The starting design is an 87-residue minibinder that rests its first and fourth helices against an acyl carrier protein from Burkholderia.

Target sequence: MTDTRAGEGMELAAILARVRDALVEFNDDADLAELGNEDSLSDTLESFTHFAFLMSLEEKFNLTIPDHEFTFSKMGTLAAIARVLSRYAKSGPDA

Starting binder sequence: SDLEKIVDVLIEIASNVDKKYYDEAIALRQKIEAAGEVSIDIIKELLKYIKNFLKFLEENKEDPRYIRVVRKLVSFVESLIELAESQ

Here is the predicted structure of the unmutated complex.
């Protein structure tokens, strides 16, 4: 209904919630319920799972993350992932 | 480093698929660690490894999830080489 003019605003919290839901769905593990938004995913996920999860987010959000941001260090927490996605999760043509 | 973690992804996949590619990924991991500062020659060596591994995975019809990840890694490492050459 309402268009987001600058591709920013209150969607970060919604994006974060979607990222958390996606992680739970991707890696069905009860320990994820206690994962904080700023906790290191490298301490929870093996490198393949972490990388594959990031790839799954491109599909779920129907976007392409630039290679220079598609890194373990820049997408190492749920909060960091949400911030990266918020920069690129603009509606395609409407951005 | 992010490059070391990329090779860790390759090691994990290869460990489930083929001993030769696993041993080669381990050797690359150690070379990257030892280099301290990663040269473009090492990155090109990594790209050659990943492309050969991708071909192997496709020819053997390995798990599509592995194939998708390795294909993404080819694209990523190609981008690193392009950036390094543009200075």
């Amino acid at each position: 209904m309402t268009d987001t003019r600058a591709g920013e605003g209150m969607e970060l919290a919604a994006i974060l919630a979607r990222v958390r839901d996606a992680l739970v769905e991707f890696n069905d593990d009860a320990d994820l319920a206690e994962l904080g938004n700023e906790d290191s995913l490298s301490d929870t996920l093996e490198s393949f799972t972490h990388f594959a999860f990031l790839m799954s987010l491109e599909e779920k959000f129907n976007l392409t993350i630039p290679d220079h941001e598609f890194t373990f260090s820049k997408m190492g927490t749920l909060a960091a992932i949400a911030r990266v996605l918020s920069r690129y999760a603009k509606s395609g043509p409407d951005a | 480093s992010d490059l070391e973690k990329i090779v860790d992804v390759l090691i994990e996949i290869a460990s489930n698929v083929d001993k030769k590619y696993y041993d080669e990924a381990i050797a690359l991991r150690q070379k990257i660690e030892a280099a301290g500062e990663v040269s473009i020659d090492i990155i090109k060596e990594l790209l050659k490894y990943i492309k050969n591994f991708l071909k192997f995975l496709e020819e053997n019809k390995e798990d599509p999830r592995y194939i998708r990840v390795v294909r993404k890694l080819v694209s990523f490492v190609e981008s690193l080489i392009e950036l390094a050459e543009s200075q």

In helix 1 of the binder, Val9, Glu12 and Ile13 gather around the target's Phe48, while Asp2 hydrogen-bonds to target Ser73 and Lys5 meets target Ser42 and Phe72. In helix 4, binder Tyr66, Val69 and Leu73 cover a hydrophobic patch formed by target Phe48, Phe51 and Met55. Binder Lys72 lies across its edge and forms a salt bridge with target Glu58, and binder Phe76 and Ser79 reach target Asp67.

All structures here are computed, and every change in binding is a prediction model's assessment of the interface, with nothing measured. Each variant carries one or two binder replacements and is compared with the template, the best design up to that point.

What happens when p.Ile6Leu and p.Ser75Lys are made together? The pair is disfavored by the calculation. In the template, Ile6 only grazes target Phe72, and Ser75 only grazes target Asp67. The variant has no reliable pose, so its contacts cannot be read and neither replacement can be singled out. Both are dropped.

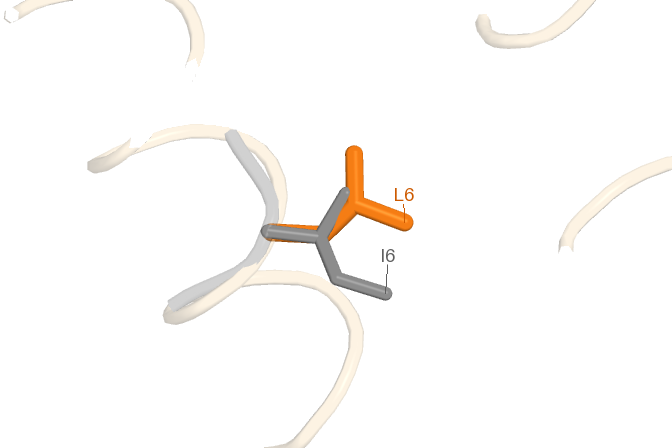
The p.Ile6Leu site, with the variant laid onto the template's pose, shows the old side chain in gray and the new in orange, with no target residue (blue in close-ups) near enough to draw. Only one of the repeated predictions is pictured each time, with dashes for its possible hydrogen bonds; a bond that most other predictions lack is treated as absent in the text.

Does p.Val70Ala make a difference? Predicted binding is essentially unchanged. Neither side chain at this helix 4 position keeps a steady contact with the target, which probably explains the indifference. The template retains valine.

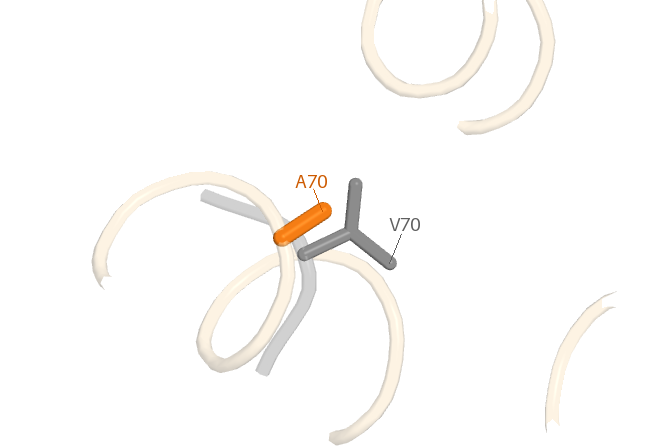
The p.Val70Ala site has no target residue close enough to be drawn.

How does p.Leu83Glu, near the end of helix 4, fare? This variant is predicted to bind more tightly and becomes the template. The contacts offer no explanation, since neither residue steadily touches the target. Glutamate may suit a solvent-facing position better than leucine does, but that is conjecture.

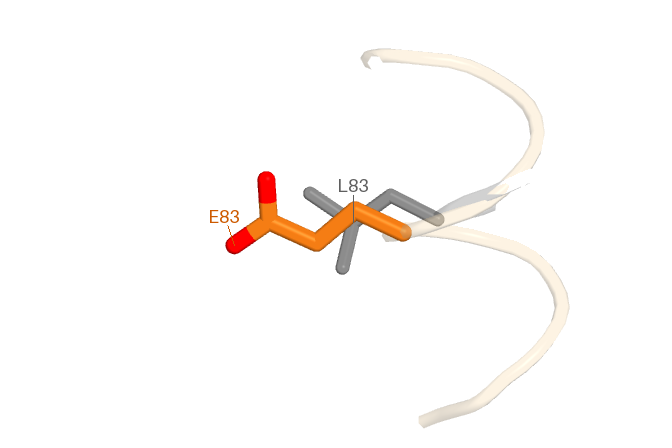
A close-up shows p.Leu83Glu, with no target residue in drawing range.

What comes of combining p.Ser15Ala with p.Arg65Leu? The predicted effect is strongly positive, and both replacements are carried forward. Position 15 in helix 1 makes no steady target contact before or after, although alanine generally supports a helix better than serine. In helix 4, Arg65 also lacks a steady contact, whereas Leu65 settles against target Phe48. Leucine is a natural neighbor for an aromatic ring, but the gain belongs to the pair and cannot be assigned to that contact.

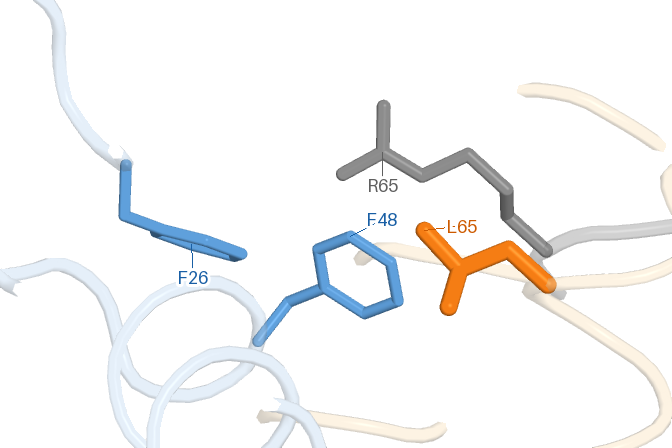
The p.Arg65Leu replacement is shown with target Phe26 and Phe48.

How does the calculation treat p.Val69Asp with p.Ser75Ala? It strongly disfavors them, and the template stands. Val69 touches target Phe48, Phe51 and Met55, at the center of the hydrophobic patch. In an altered pose, Asp69 keeps only Met55 and lies near the like charge of target Glu58. Ala75, meanwhile, cannot make the hydrogen bond that Ser75 offers target Asp67 in this template. Placing a carboxylate on a greasy surface beside another acid is a likely cost, though the two replacements are not separated.

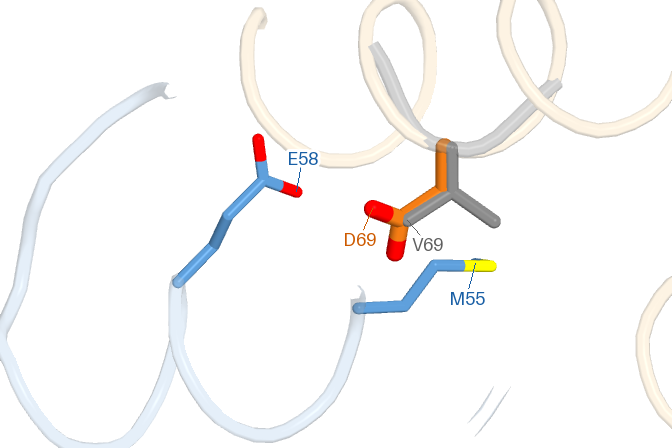
The p.Val69Asp site appears with target Met55 and Glu58, the old binder laid onto the new pose.

What does p.Lys5Leu do in helix 1? The variant is predicted to bind more weakly, so lysine stays. Both side chains lie against target Phe72, and the contacts do not account for the loss. One possibility is that lysine, with a hydrocarbon stem and a charged tip, better fits a spot between an aromatic ring and water.

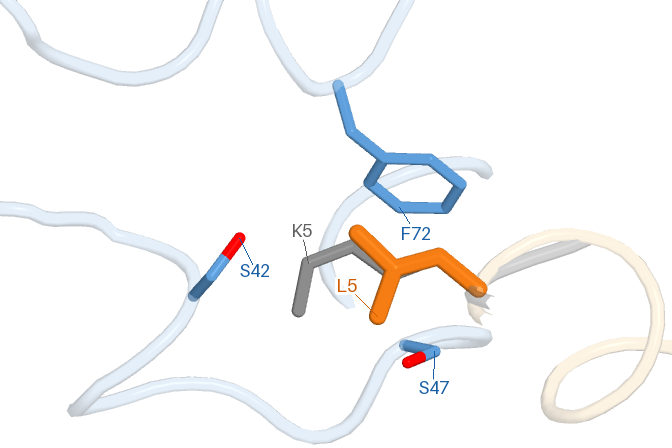
Target Ser42, Ser47 and Phe72 are drawn around p.Lys5Leu.

And p.Val9Leu, one helical turn along? Here the predicted effect is strongly negative, and the replacement is discarded. Val9 nestles among target Ser47, Phe48 and Phe72. Leucine keeps all three and adds target Phe51, but binder Glu12 loses its packing against Phe48. The extra carbon may crowd a site that valine already fills.

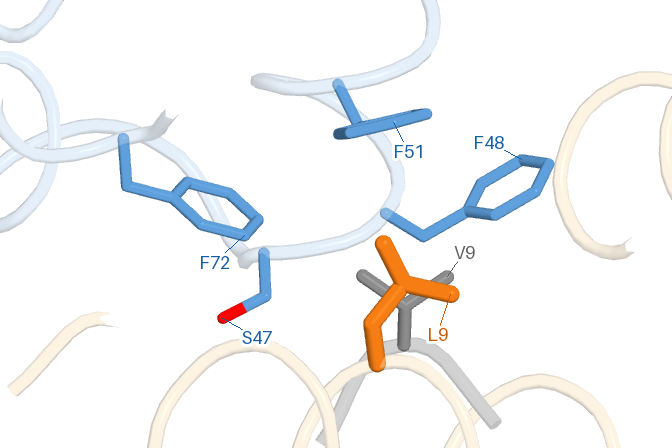
The p.Val9Leu replacement is shown among target Ser47, Phe48, Phe51 and Phe72.

How does p.Val9Ile compare with the template? It is predicted to bind much more weakly, and Val9 remains. Isoleucine shares valine's branching near the backbone and, like leucine, reaches target Phe51 on top of the existing contacts. This time binder Asp2 loses its hydrogen bonds to the side chain and backbone of target Ser73. Both larger residues gain a neighbor while disturbing another part of helix 1, which suggests that size is the constraint at position 9.

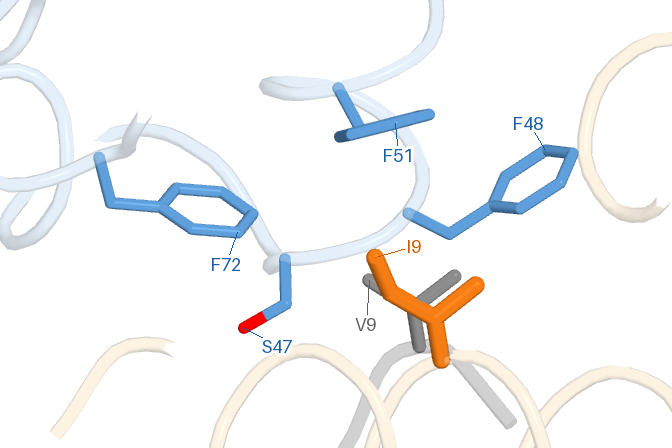
Target Ser47, Phe48, Phe51 and Phe72 surround p.Val9Ile.

What is the effect of p.Arg68His in helix 4? The calculation disfavors it, and arginine is kept. Old and new side chains alike merely brush target Met55, so the contacts leave the result unexplained. Histidine's lower tendency to form helices could play a part.

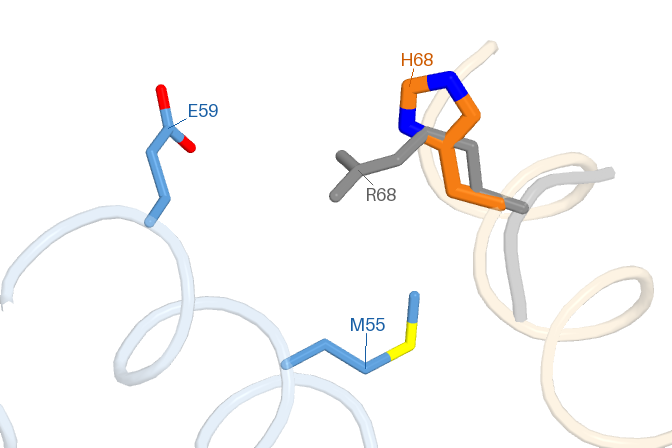
The p.Arg68His site is drawn with target Met55 and Glu59.

Where do p.Lys72Ile and p.Glu83Phe together lead? The variant is predicted to bind far more weakly, and neither replacement is adopted. Lys72 lays its long stem over target Phe51, Met55 and Phe70 and pairs its charge with target Glu58. Ile72 touches only target Asp67 and Phe70, while position 83 still has no steady contact.

The rest of the interface rearranges. Binder Arg68 takes up a salt bridge with Glu58, Leu65 gains Met55, and Val9 trades Phe72 for Phe51, while Asp2 loses its hydrogen bonds to Ser73. Losing lysine's combined packing and charge is a plausible cause, but this variant also removes the previously favored Glu83.

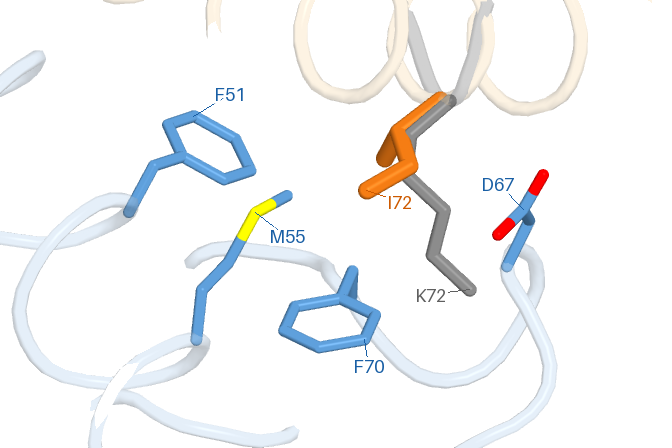
With the old binder laid onto the new pose, p.Lys72Ile is shown beside target Phe51, Met55, Asp67 and Phe70.

What follows from p.Asp8Glu plus p.Glu12Lys in helix 1? The predicted effect is negative, leaving the template as it is. Locally, the chemistry looks attractive. Glu8 hydrogen-bonds to target Ser47, which Asp8 scarcely reaches, and Lys12 turns a like-charge encounter with target Glu46 into a salt bridge while still lying against Phe48. However, Glu12's hydrogen bond to the Phe48 backbone disappears, as does the one from binder Ser79 to target Asp67. These losses may outweigh the new polar contacts, which must compete with water.

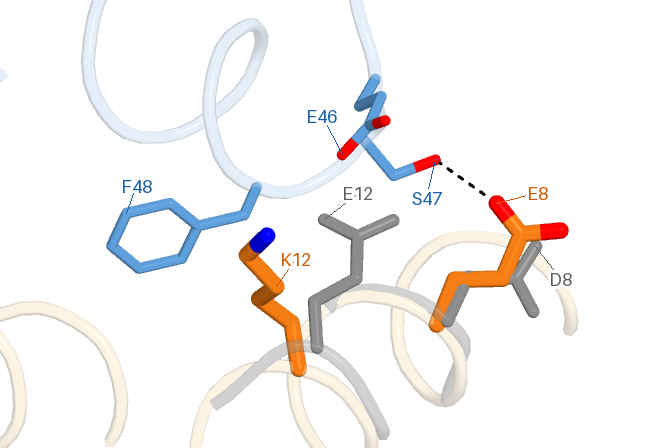
The p.Glu12Lys and p.Asp8Glu replacements appear with target Glu46, Ser47 and Phe48.

How is p.Leu73Phe received in helix 4? Weaker binding is predicted, so leucine is retained. Either residue contacts target Phe51, but with the ring in place, binder Val9 loses target Phe72, Val69 loses Phe48, and Ser79 loses its hydrogen bond to Asp67. The bulkier side chain seems to shift the fit without finding any new partner.

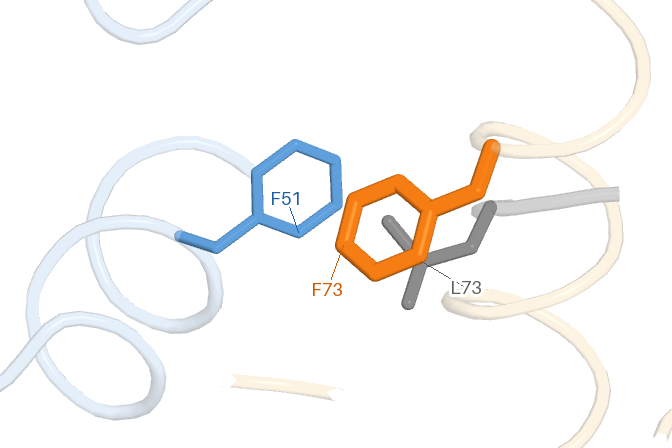
The p.Leu73Phe replacement is shown beside target Phe51.

What about p.Phe76Val, a turn further along? It is favored by the calculation and joins the template. Phe76 rests on target Thr71, whereas Val76 meets target Phe70. Elsewhere, binder Ile6 now sits against target Phe72, Asp2 adds packing with Ser73, and Ser79 exchanges its hydrogen bond to Asp67 for a packing contact. The smaller side chain may let both helices settle more closely onto this stretch of the target.

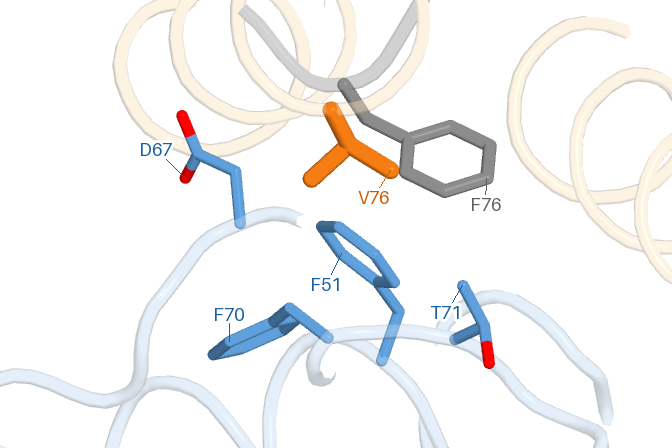
Target Phe51, Asp67, Phe70 and Thr71 are drawn around p.Phe76Val.

Does p.Leu65Glu alter the prediction? The effect is about neutral, and the template keeps leucine. Leu65 lies against target Phe48, while Glu65 only skims Phe48 and Ala52. That packing therefore appears dispensable in this template. The earlier gain from p.Ser15Ala with p.Arg65Leu may owe more to removing arginine or introducing Ala15, although no variant distinguishes these possibilities.

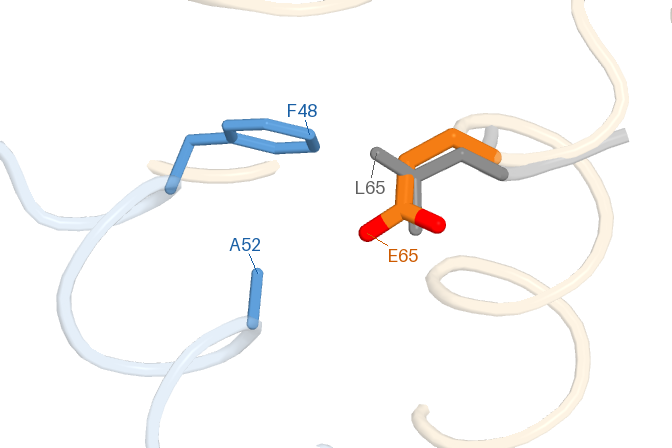
The p.Leu65Glu site is shown with target Phe48 and Ala52.

What does the calculation make of p.Arg68Gln? It finds little to choose between the two, so Arg68 stays. Glutamine makes the same glancing contact with target Met55. A positive charge thus seems unnecessary here. Arginine and glutamine are both flexible and comfortable in helices, which may be what sets them apart from the disfavored histidine.

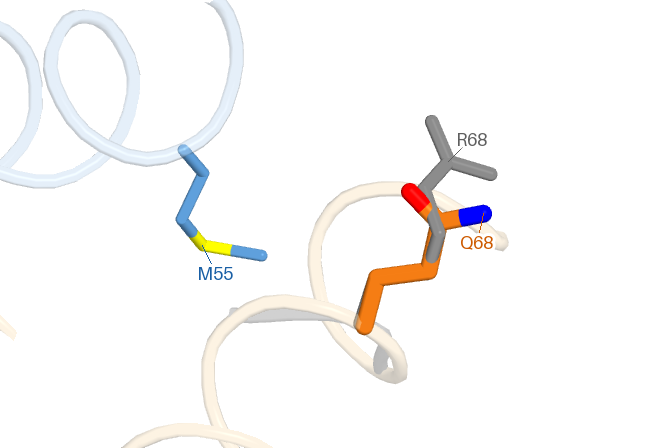
A close-up shows p.Arg68Gln with target Met55.

How does p.Ser75Arg fare? Predicted binding stays about the same, and serine is kept. Ser75 hydrogen-bonds to target Asp67, while Arg75 lies along that residue and forms a salt bridge with it. The added attraction may be offset by the cost of ordering a long side chain and stripping water from the charges.

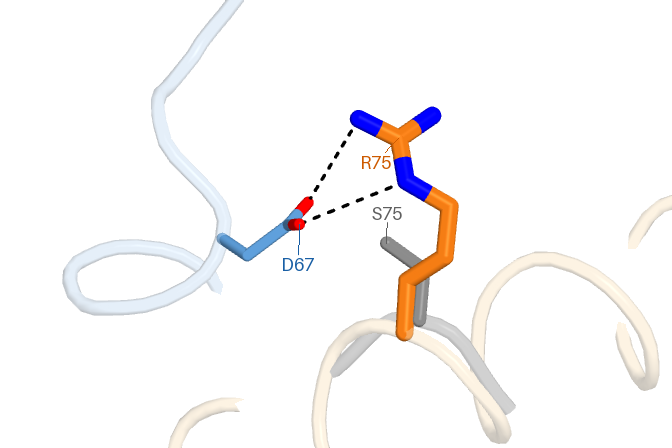
The p.Ser75Arg replacement is drawn with target Asp67.

The best design overall carries p.Ser15Ala, p.Arg65Leu, p.Phe76Val and p.Leu83Glu. It is predicted to bind much more tightly than the starting design, and its interface is modelled with confidence.

Final binder sequence: SDLEKIVDVLIEIAANVDKKYYDEAIALRQKIEAAGEVSIDIIKELLKYIKNFLKFLEENKEDPLYIRVVRKLVSVVESLIEEAESQ

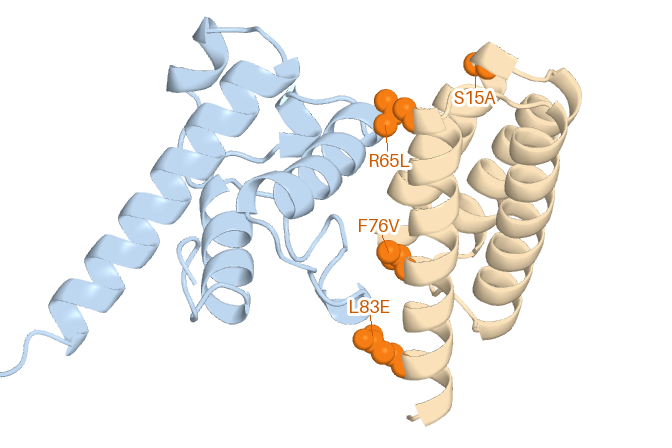
The final complex shows the target in pale blue and the binder in pale orange, with side chains that differ from the start as orange spheres.

For this target, the predictions favor modestly sized aliphatic side chains against Phe48, Phe51, Met55, Phe70 and Phe72. On the binder, that means valine at 9, 69 and 76 and leucine at 73, with Ile6, Ile13 and Tyr66 completing the cover. Extra bulk at 9, 73 or 76 is disfavored, and an acid at 69 is best avoided, though it is tested only in a pair.

Around the rim, the favored design keeps polar and charged groups. Binder Lys72 spans the hydrophobic patch and pairs with target Glu58 and Asp67, Lys5 lies on target Phe72, and Asp2 hydrogen-bonds to target Ser73. Binder Ser75 bonds to target Asp67, and Ser79 to the backbone of target His68. Position 65 accepts leucine or glutamate, 68 accepts arginine or glutamine over histidine, and 75 accepts serine or arginine. Away from the contacts, glutamate is preferred to leucine at 83. Above all, the predictions favor a fit that seats both helices together over a new salt bridge or hydrophobic contact won at the expense of others.